The target was a bacterial DUF5655 domain-containing protein.

Target sequence: MALQDQYLETMIQNMPDKTGKSLEEWFSVLAQSNLSKHGELMKILKADHGVTHGFANTIVHLFRQKSEPQEEDPISAQYGGAKAALFPIYETIISIVQKYGDDVEIAPKKAYVSLRRSKQFALVQPSTKSRVDLGISLKGQAGEGKLEAAKNPAGMVSHNIKLMSVDDIDEEVEKWLQLAYDNA

Starting minibinder sequence: HHADLSGMSPEEAEAYLARQFQAFYAHLKRRYRAIEDRLDRRAPGMSPEERARHERRKRKRRRHLFQSFFRYARIMVNYLREVLRELAAQ

This is the structural model for those sequences.
Amino acid sequence: MALQDQYLETMIQNMPDKTGKSLEEWFSVLAQSNLSKHGELMKILKADHGVTHGFANTIVHLFRQKSEPQEEDPISAQYGGAKAALFPIYETIISIVQKYGDDVEIAPKKAYVSLRRSKQFALVQPSTKSRVDLGISLKGQAGEGKLEAAKNPAGMVSHNIKLMSVDDIDEEVEKWLQLAYDNA
Amino acid sequence: HHADLSGMSPEEAEAYLARQFQAFYAHLKRRYRAIEDRLDRRAPGMSPEERARHERRKRKRRRHLFQSFFRYARIMVNYLREVLRELAAQ
Repeated sequence: MALQDQYLETMIQNMPDKTGKSLEEWFSVLAQSNLSKHGELMKILKADHGVTHGFANTIVHLFRQKSEPQEEDPISAQYGGAKAALFPIYETIISIVQKYGDDVEIAPKKAYVSLRRSKQFALVQPSTKSRVDLGISLKGQAGEGKLEAAKNPAGMVSHNIKLMSVDDIDEEVEKWLQLAYDNA
Repeated sequence: HHADLSGMSPEEAEAYLARQFQAFYAHLKRRYRAIEDRLDRRAPGMSPEERARHERRKRKRRRHLFQSFFRYARIMVNYLREVLRELAAQ
């Protein structure tokens, strides 16, 4: 990514007002062209849609990053297809645990993401197309509220919290995550 | 909250996914801004070393926000392509 974070954030935020479409809407326009070369994509945006050079260059750069064959990203693979709508739940959990300290490790696995300190304190798994399971390591804790005892006592976590939307991530969920982190 | 995209026109699917992307970005930005505002209120009492660490952590969170934004955009574009390809094959 060639742009500074501040500059890029400003361009994305202003893109609908300045170009008439959001970044994602422009991605759809370019995807429908079935073209991939930088110059060809620039011509579409600039010549056919009147997008200024700075915005066009940013849109094409980001689009080509996404369109080229890529090594499988485990997180993107877990949230592919119909599970795409679950990704905001994952990122909301990540935003919460990242404030705990510099010692939090986000360790992607094939089917879930492990949240670790000296040991795993939580995991995040898109278990179905409609549900993220937040695994919590609190051995000896009685189930309470959203915190459910795990079905498999020999499993990776002692408890699970079922999350169907970002709205399910409330103060109770944050309390359990904090306690698990503190005990790790 | 998870909509089944089957039965939508291509235009409806595009509009739905665009709204989900915009809502996610607004939501995640609000969360990071609230965290930074709370921490910034403590900044006047920080030593020079504490202030430097505070600013480094702030930049790290902003980089993660952008990384998250691009990952979600990739996921959504790939899903939209899958839906459009299947509709075109009918």

All structures and binding outcomes here were computed predictions, and none was measured in an experiment.

The first variant changed the binder from A to R at position 34 and I to L at position 75. A34 had no lasting target contact, while I75, on the second helix, lay against target S76, Y79, A84 and F87. The pair was predicted to strengthen binding and became the baseline. R34 found no steady partner and L75 kept the same neighbours, so the contacts did not reveal which substitution helped.

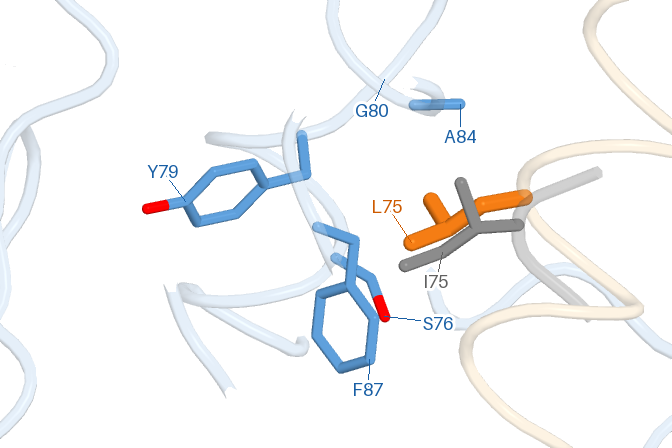
I to L at position 75, with the old side chain gray, the new one orange, and target S76, Y79, G80, A84 and F87 blue. Dashes in these pictures mark polar contacts in a single prediction; the discussion ignores those that don't recur across predictions.

Next came R to E at position 38, on the first helix, where the arginine sat near the positively charged target K99. This substitution was predicted to strengthen binding and was kept. E38 formed a salt bridge with that lysine, so the gain probably came from turning repulsion into attraction.

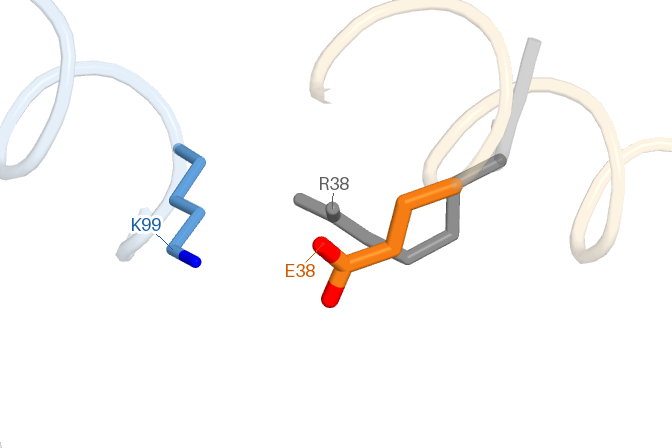
R to E at position 38, beside target K99.

The third variant combined F to Q at position 66 with Y to Q at position 72. F66 had grazed target L8, and Y72 had rested on target F87 and P88. Predicted binding weakened, and the baseline stood. The binder shifted, Q66 held no steady contact, and Q72 reached only F87. Polar glutamines may have covered these nonpolar surfaces less well than aromatic rings.

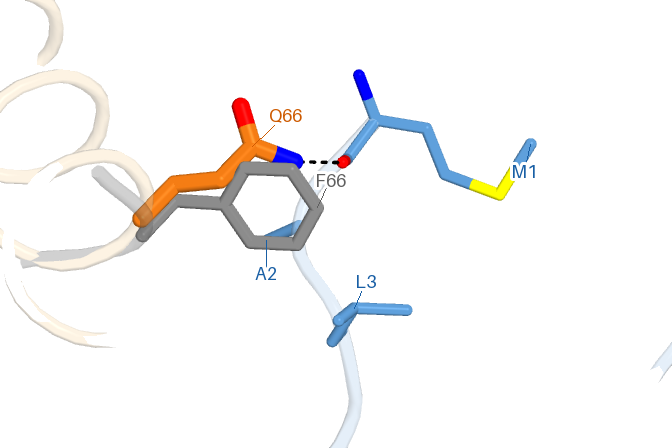
F to Q at position 66, near target M1, A2 and L3, with the old binder overlaid on the new pose.

I to V at position 35, R to E at position 71 and L to K at position 75 followed together. I35 had touched target S95 and K99, and L75 target S76, Y79 and F87. R71 had formed a salt bridge with target D73, hydrogen-bonded to S76 and leaned on target I75 and F87. The variant was predicted to weaken binding greatly and was dropped. V35 retained only K99 and E71 only F87, while K75 hydrogen-bonded to S76 but lost target Y79. An acid near D73 and a charge in a largely nonpolar patch were both plausible costs.

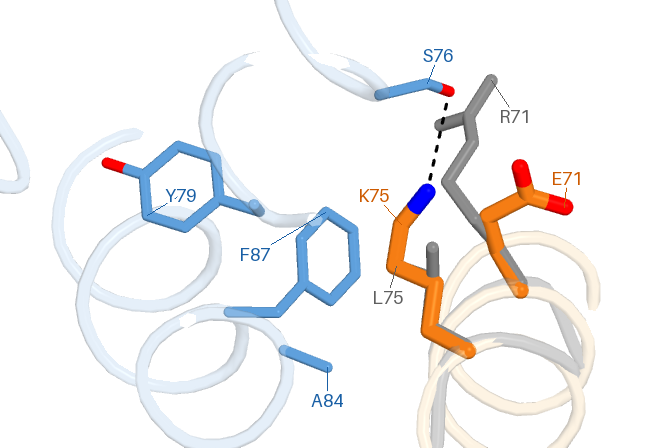
L to K at position 75 and R to E at position 71, with target S76, Y79, A84 and F87 and the old binder overlaid.

R to N at position 57 replaced an arginine that formed a salt bridge with target D102. Predicted binding hardly moved, so the baseline stayed. N57 only brushed D102, but binder R53 now lay against that aspartate, perhaps compensating.

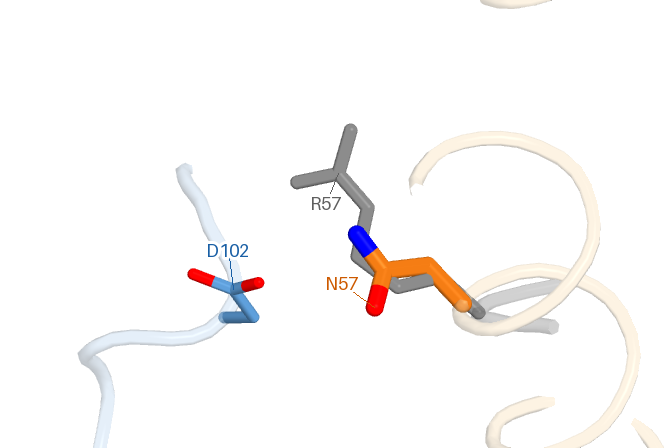
R to N at position 57, beside target D102, with the old binder overlaid.

Another variant carried A to Q at position 26, R to Q at position 61 and Q to H at position 67. R61 had lightly touched target Q98, and the other two had no stable contacts. These substitutions were predicted to weaken binding and were discarded. None of the new residues engaged the target steadily, the binder shifted, and its R57 stopped packing against target D102. The contacts pointed to no single cause.

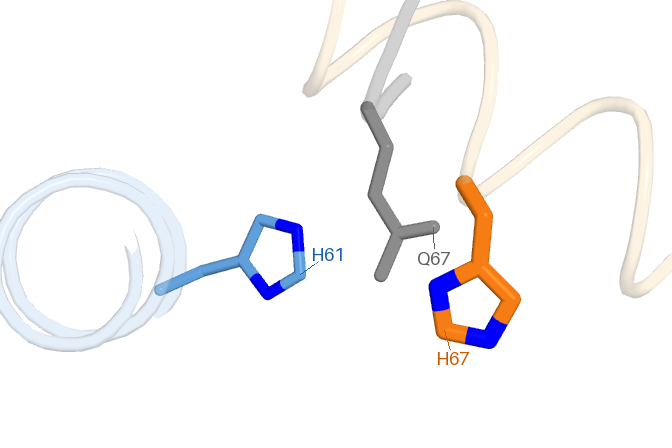
Q to H at position 67, near target H61.

Y to R at position 79 exchanged a ring that lay on target G81 and A82. Binding was predicted to stay about the same, and the tyrosine was retained. R79 touched only G81, suggesting that the A82 contact contributed little.

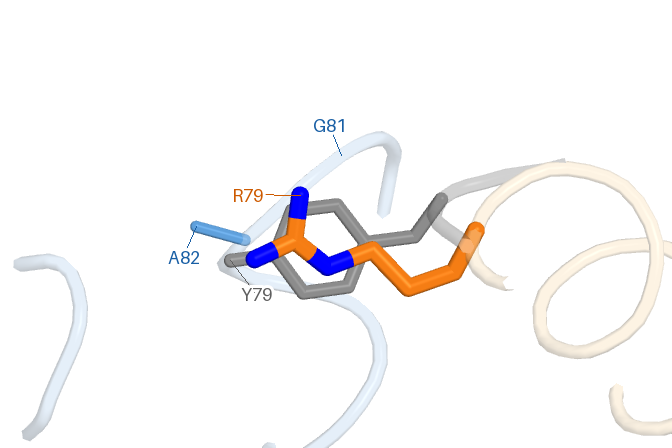
Y to R at position 79, beside target G81 and A82, with the old binder overlaid.

Then came F to Y at position 24, F to L at position 66 and Y to F at position 79. F24 had nestled against target F87, P88 and E91, F66 had skimmed target L8, and binder Y79 had covered target G81 and A82. A large weakening of binding was predicted, and the baseline remained. Y24 kept only P88, L66 met target D5, and F79 preserved the tyrosine's contacts. Binder Y32 and I35 also lost their packing on target S95, and Y32 its hydrogen bond to target Q98. The added hydroxyl at position 24 may have unsettled the first helix, though that substitution was never tested alone.

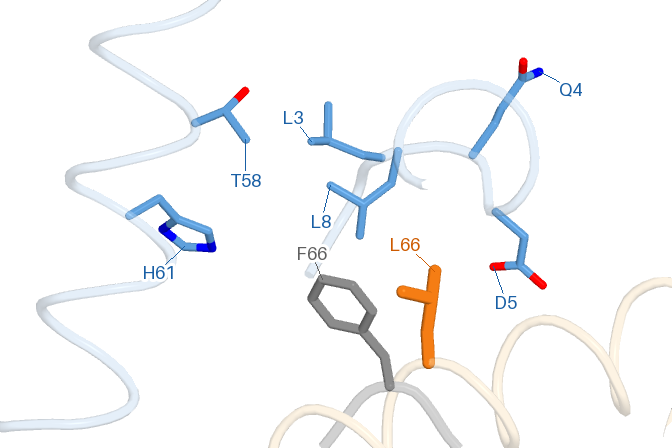
F to L at position 66, among target L3, Q4, D5, L8, T58 and H61.

S to A at position 68 removed a hydroxyl from a residue that touched and hydrogen-bonded to target E91. The change was predicted to strengthen binding and joined the baseline. A68 still sat against E91, without the bond, and binder R61 settled against target Q98. Burying a hydroxyl means stripping water from it, and this hydrogen bond may not have repaid that cost.

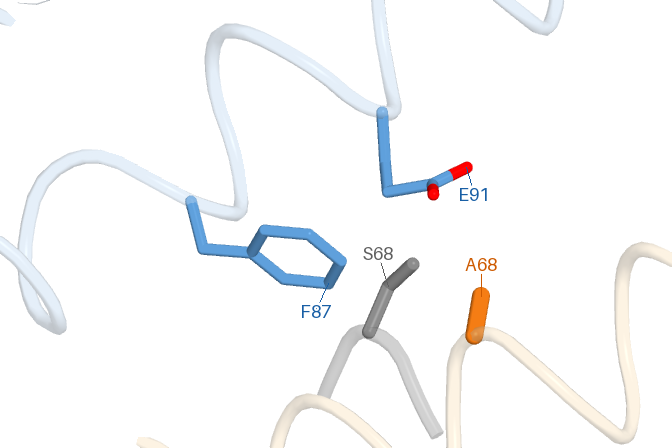
S to A at position 68, beside target F87 and E91.

A to L at position 3 altered a loop residue with no regular target partner. Predicted binding was essentially unchanged, and the variant was set aside. The leucine found no steady partner either, which probably explained the result.

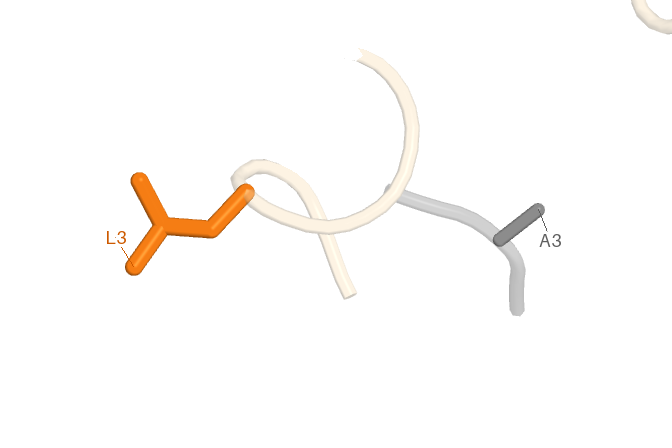
A to L at position 3, with the old binder overlaid and no target residue near enough to draw.

H to Q at position 64 replaced a histidine that hydrogen-bonded to target E91 and pressed against both it and target I94. It was predicted to weaken binding, so the histidine stayed. Q64 lost those contacts and merely grazed target Q98. Although glutamine can form hydrogen bonds, it apparently could not reproduce the ring's fit.

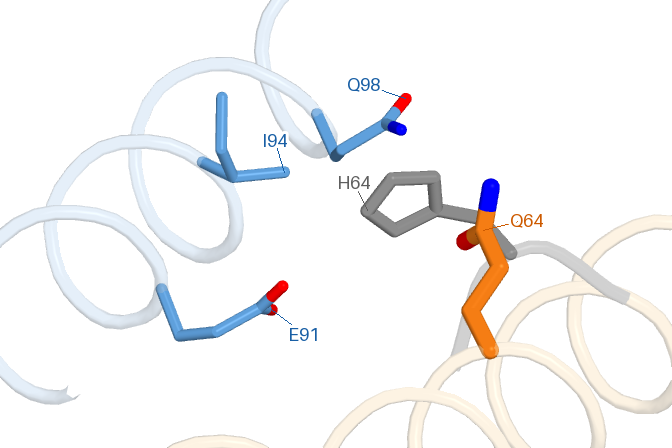
H to Q at position 64, with target E91, I94 and Q98.

The next substitution was L to M at position 80, where the leucine touched target S28. It made no appreciable difference to predicted binding and was not adopted. M80 just reached target Q32, suggesting that little depended on this position's packing.

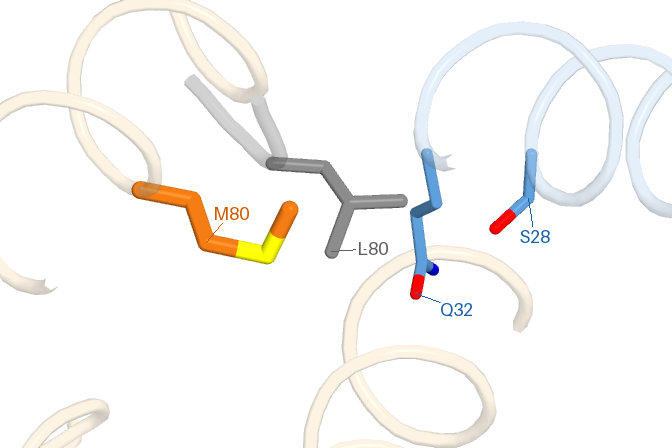
L to M at position 80, near target S28 and Q32.

R to N at position 53 changed an arginine that by then formed a salt bridge with target D102. Predicted binding held level, and the baseline was retained. N53 hydrogen-bonded to D102 instead, which may have sufficed with binder R57 still present.

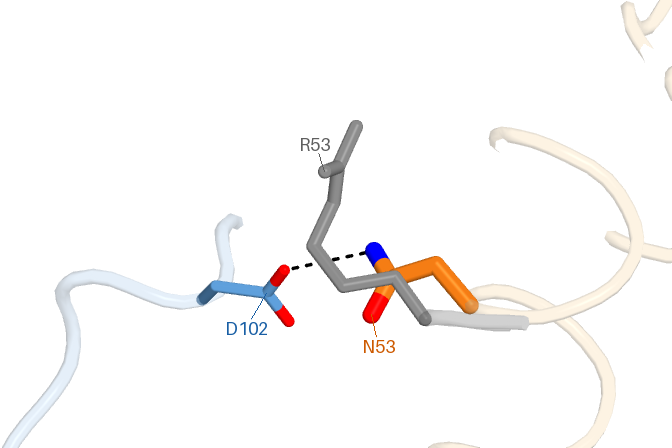
R to N at position 53, beside target D102.

A further variant joined H to L at position 2, L to M at position 28 and R to M at position 71. H2 had touched target A85, L86 and S130, L28 target E91, and R71 target D73, I75, S76 and F87. It was predicted neither to strengthen nor to weaken binding noticeably, and was not kept. L2 retained only A85, while M28 added target T92. M71 lost the salt bridge and hydrogen bond but still lay on target I75 and F87. Packing may therefore have mattered more than positive charge there, unless the other substitutions masked a loss.

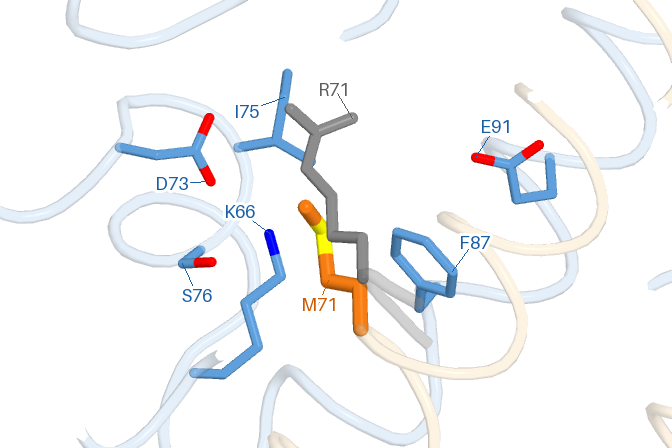
R to M at position 71, among target K66, D73, I75, S76, F87 and E91.

E to R at position 14 reversed the charge of a residue that touched target S28 and hydrogen-bonded to target Q32. With predicted binding much the same, the baseline stood. R14 made no lasting contact, so the glutamate's interactions seemed dispensable.

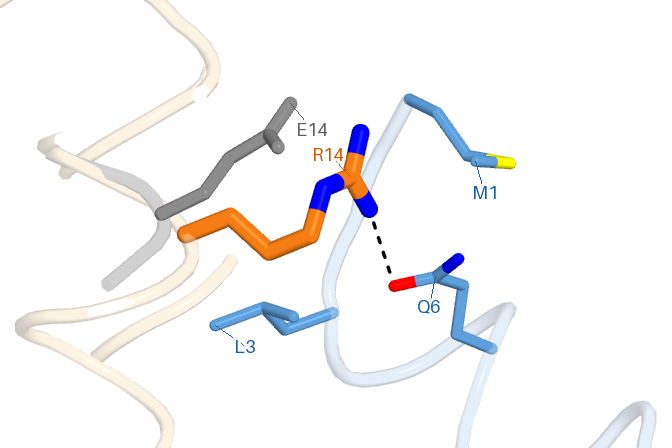
E to R at position 14, near target M1, L3 and Q6, with the old binder overlaid.

A to L at position 3 and L to M at position 28 were then combined with R to L at position 31. A3 had lacked a steady partner, and L28 had touched target E91. R31 had rested on target T92 and I96, hydrogen-bonded to S95 and formed a salt bridge with E174. This combination was predicted to strengthen binding and became the baseline. Binder L3 now reached target A85, M28 stayed on E91, and L31 kept only T92. Binder Y32 took up a hydrogen bond to S95, and binder R34 paired with E174 despite lying near target K99. These neighbours may have taken over the polar role of R31, but no single substitution could be credited.

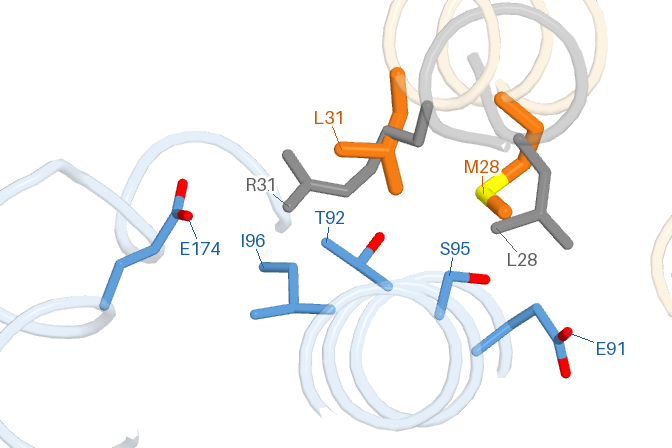
R to L at position 31 and L to M at position 28, with target E91, T92, S95, I96 and E174.

That variant was the best overall, with predicted binding far stronger than at the start and a confidently modelled interface. It carried the new residues L3, M28, L31, R34, E38, A68 and L75.

Final binder sequence: HHLDLSGMSPEEAEAYLARQFQAFYAHMKRLYRRIEDELDRRAPGMSPEERARHERRKRKRRRHLFQAFFRYARLMVNYLREVLRELAAQ

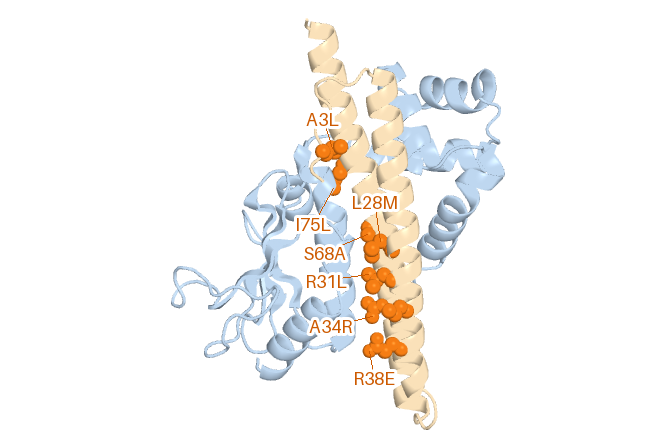
The whole final complex, with the target pale blue, the binder pale orange and side chains that differ from the start as orange spheres.

Overall, the predictions favored nonpolar cover for the target surface around F87, P88 and E91: on the binder, aromatic rings at positions 24 and 72, a small alanine at 68 and leucine at 75, with methionine at 28 and leucine at 31 alongside. Apart from position 68, those preferences came from combined substitutions and were less certain. Single substitutions supported histidine at 64 against target E91 and an acid at 38 facing target K99, while binder positions 14, 53, 57, 79 and 80 each tolerated the replacement tried alone. The predictions disfavored arginine at 38 and glutamine at 64. They also went against the combinations that put an acid at 71 and lysine at 75, tyrosine at 24 and leucine at 66, glutamines at 66 and 72, or glutamines at 26 and 61 with histidine at 67.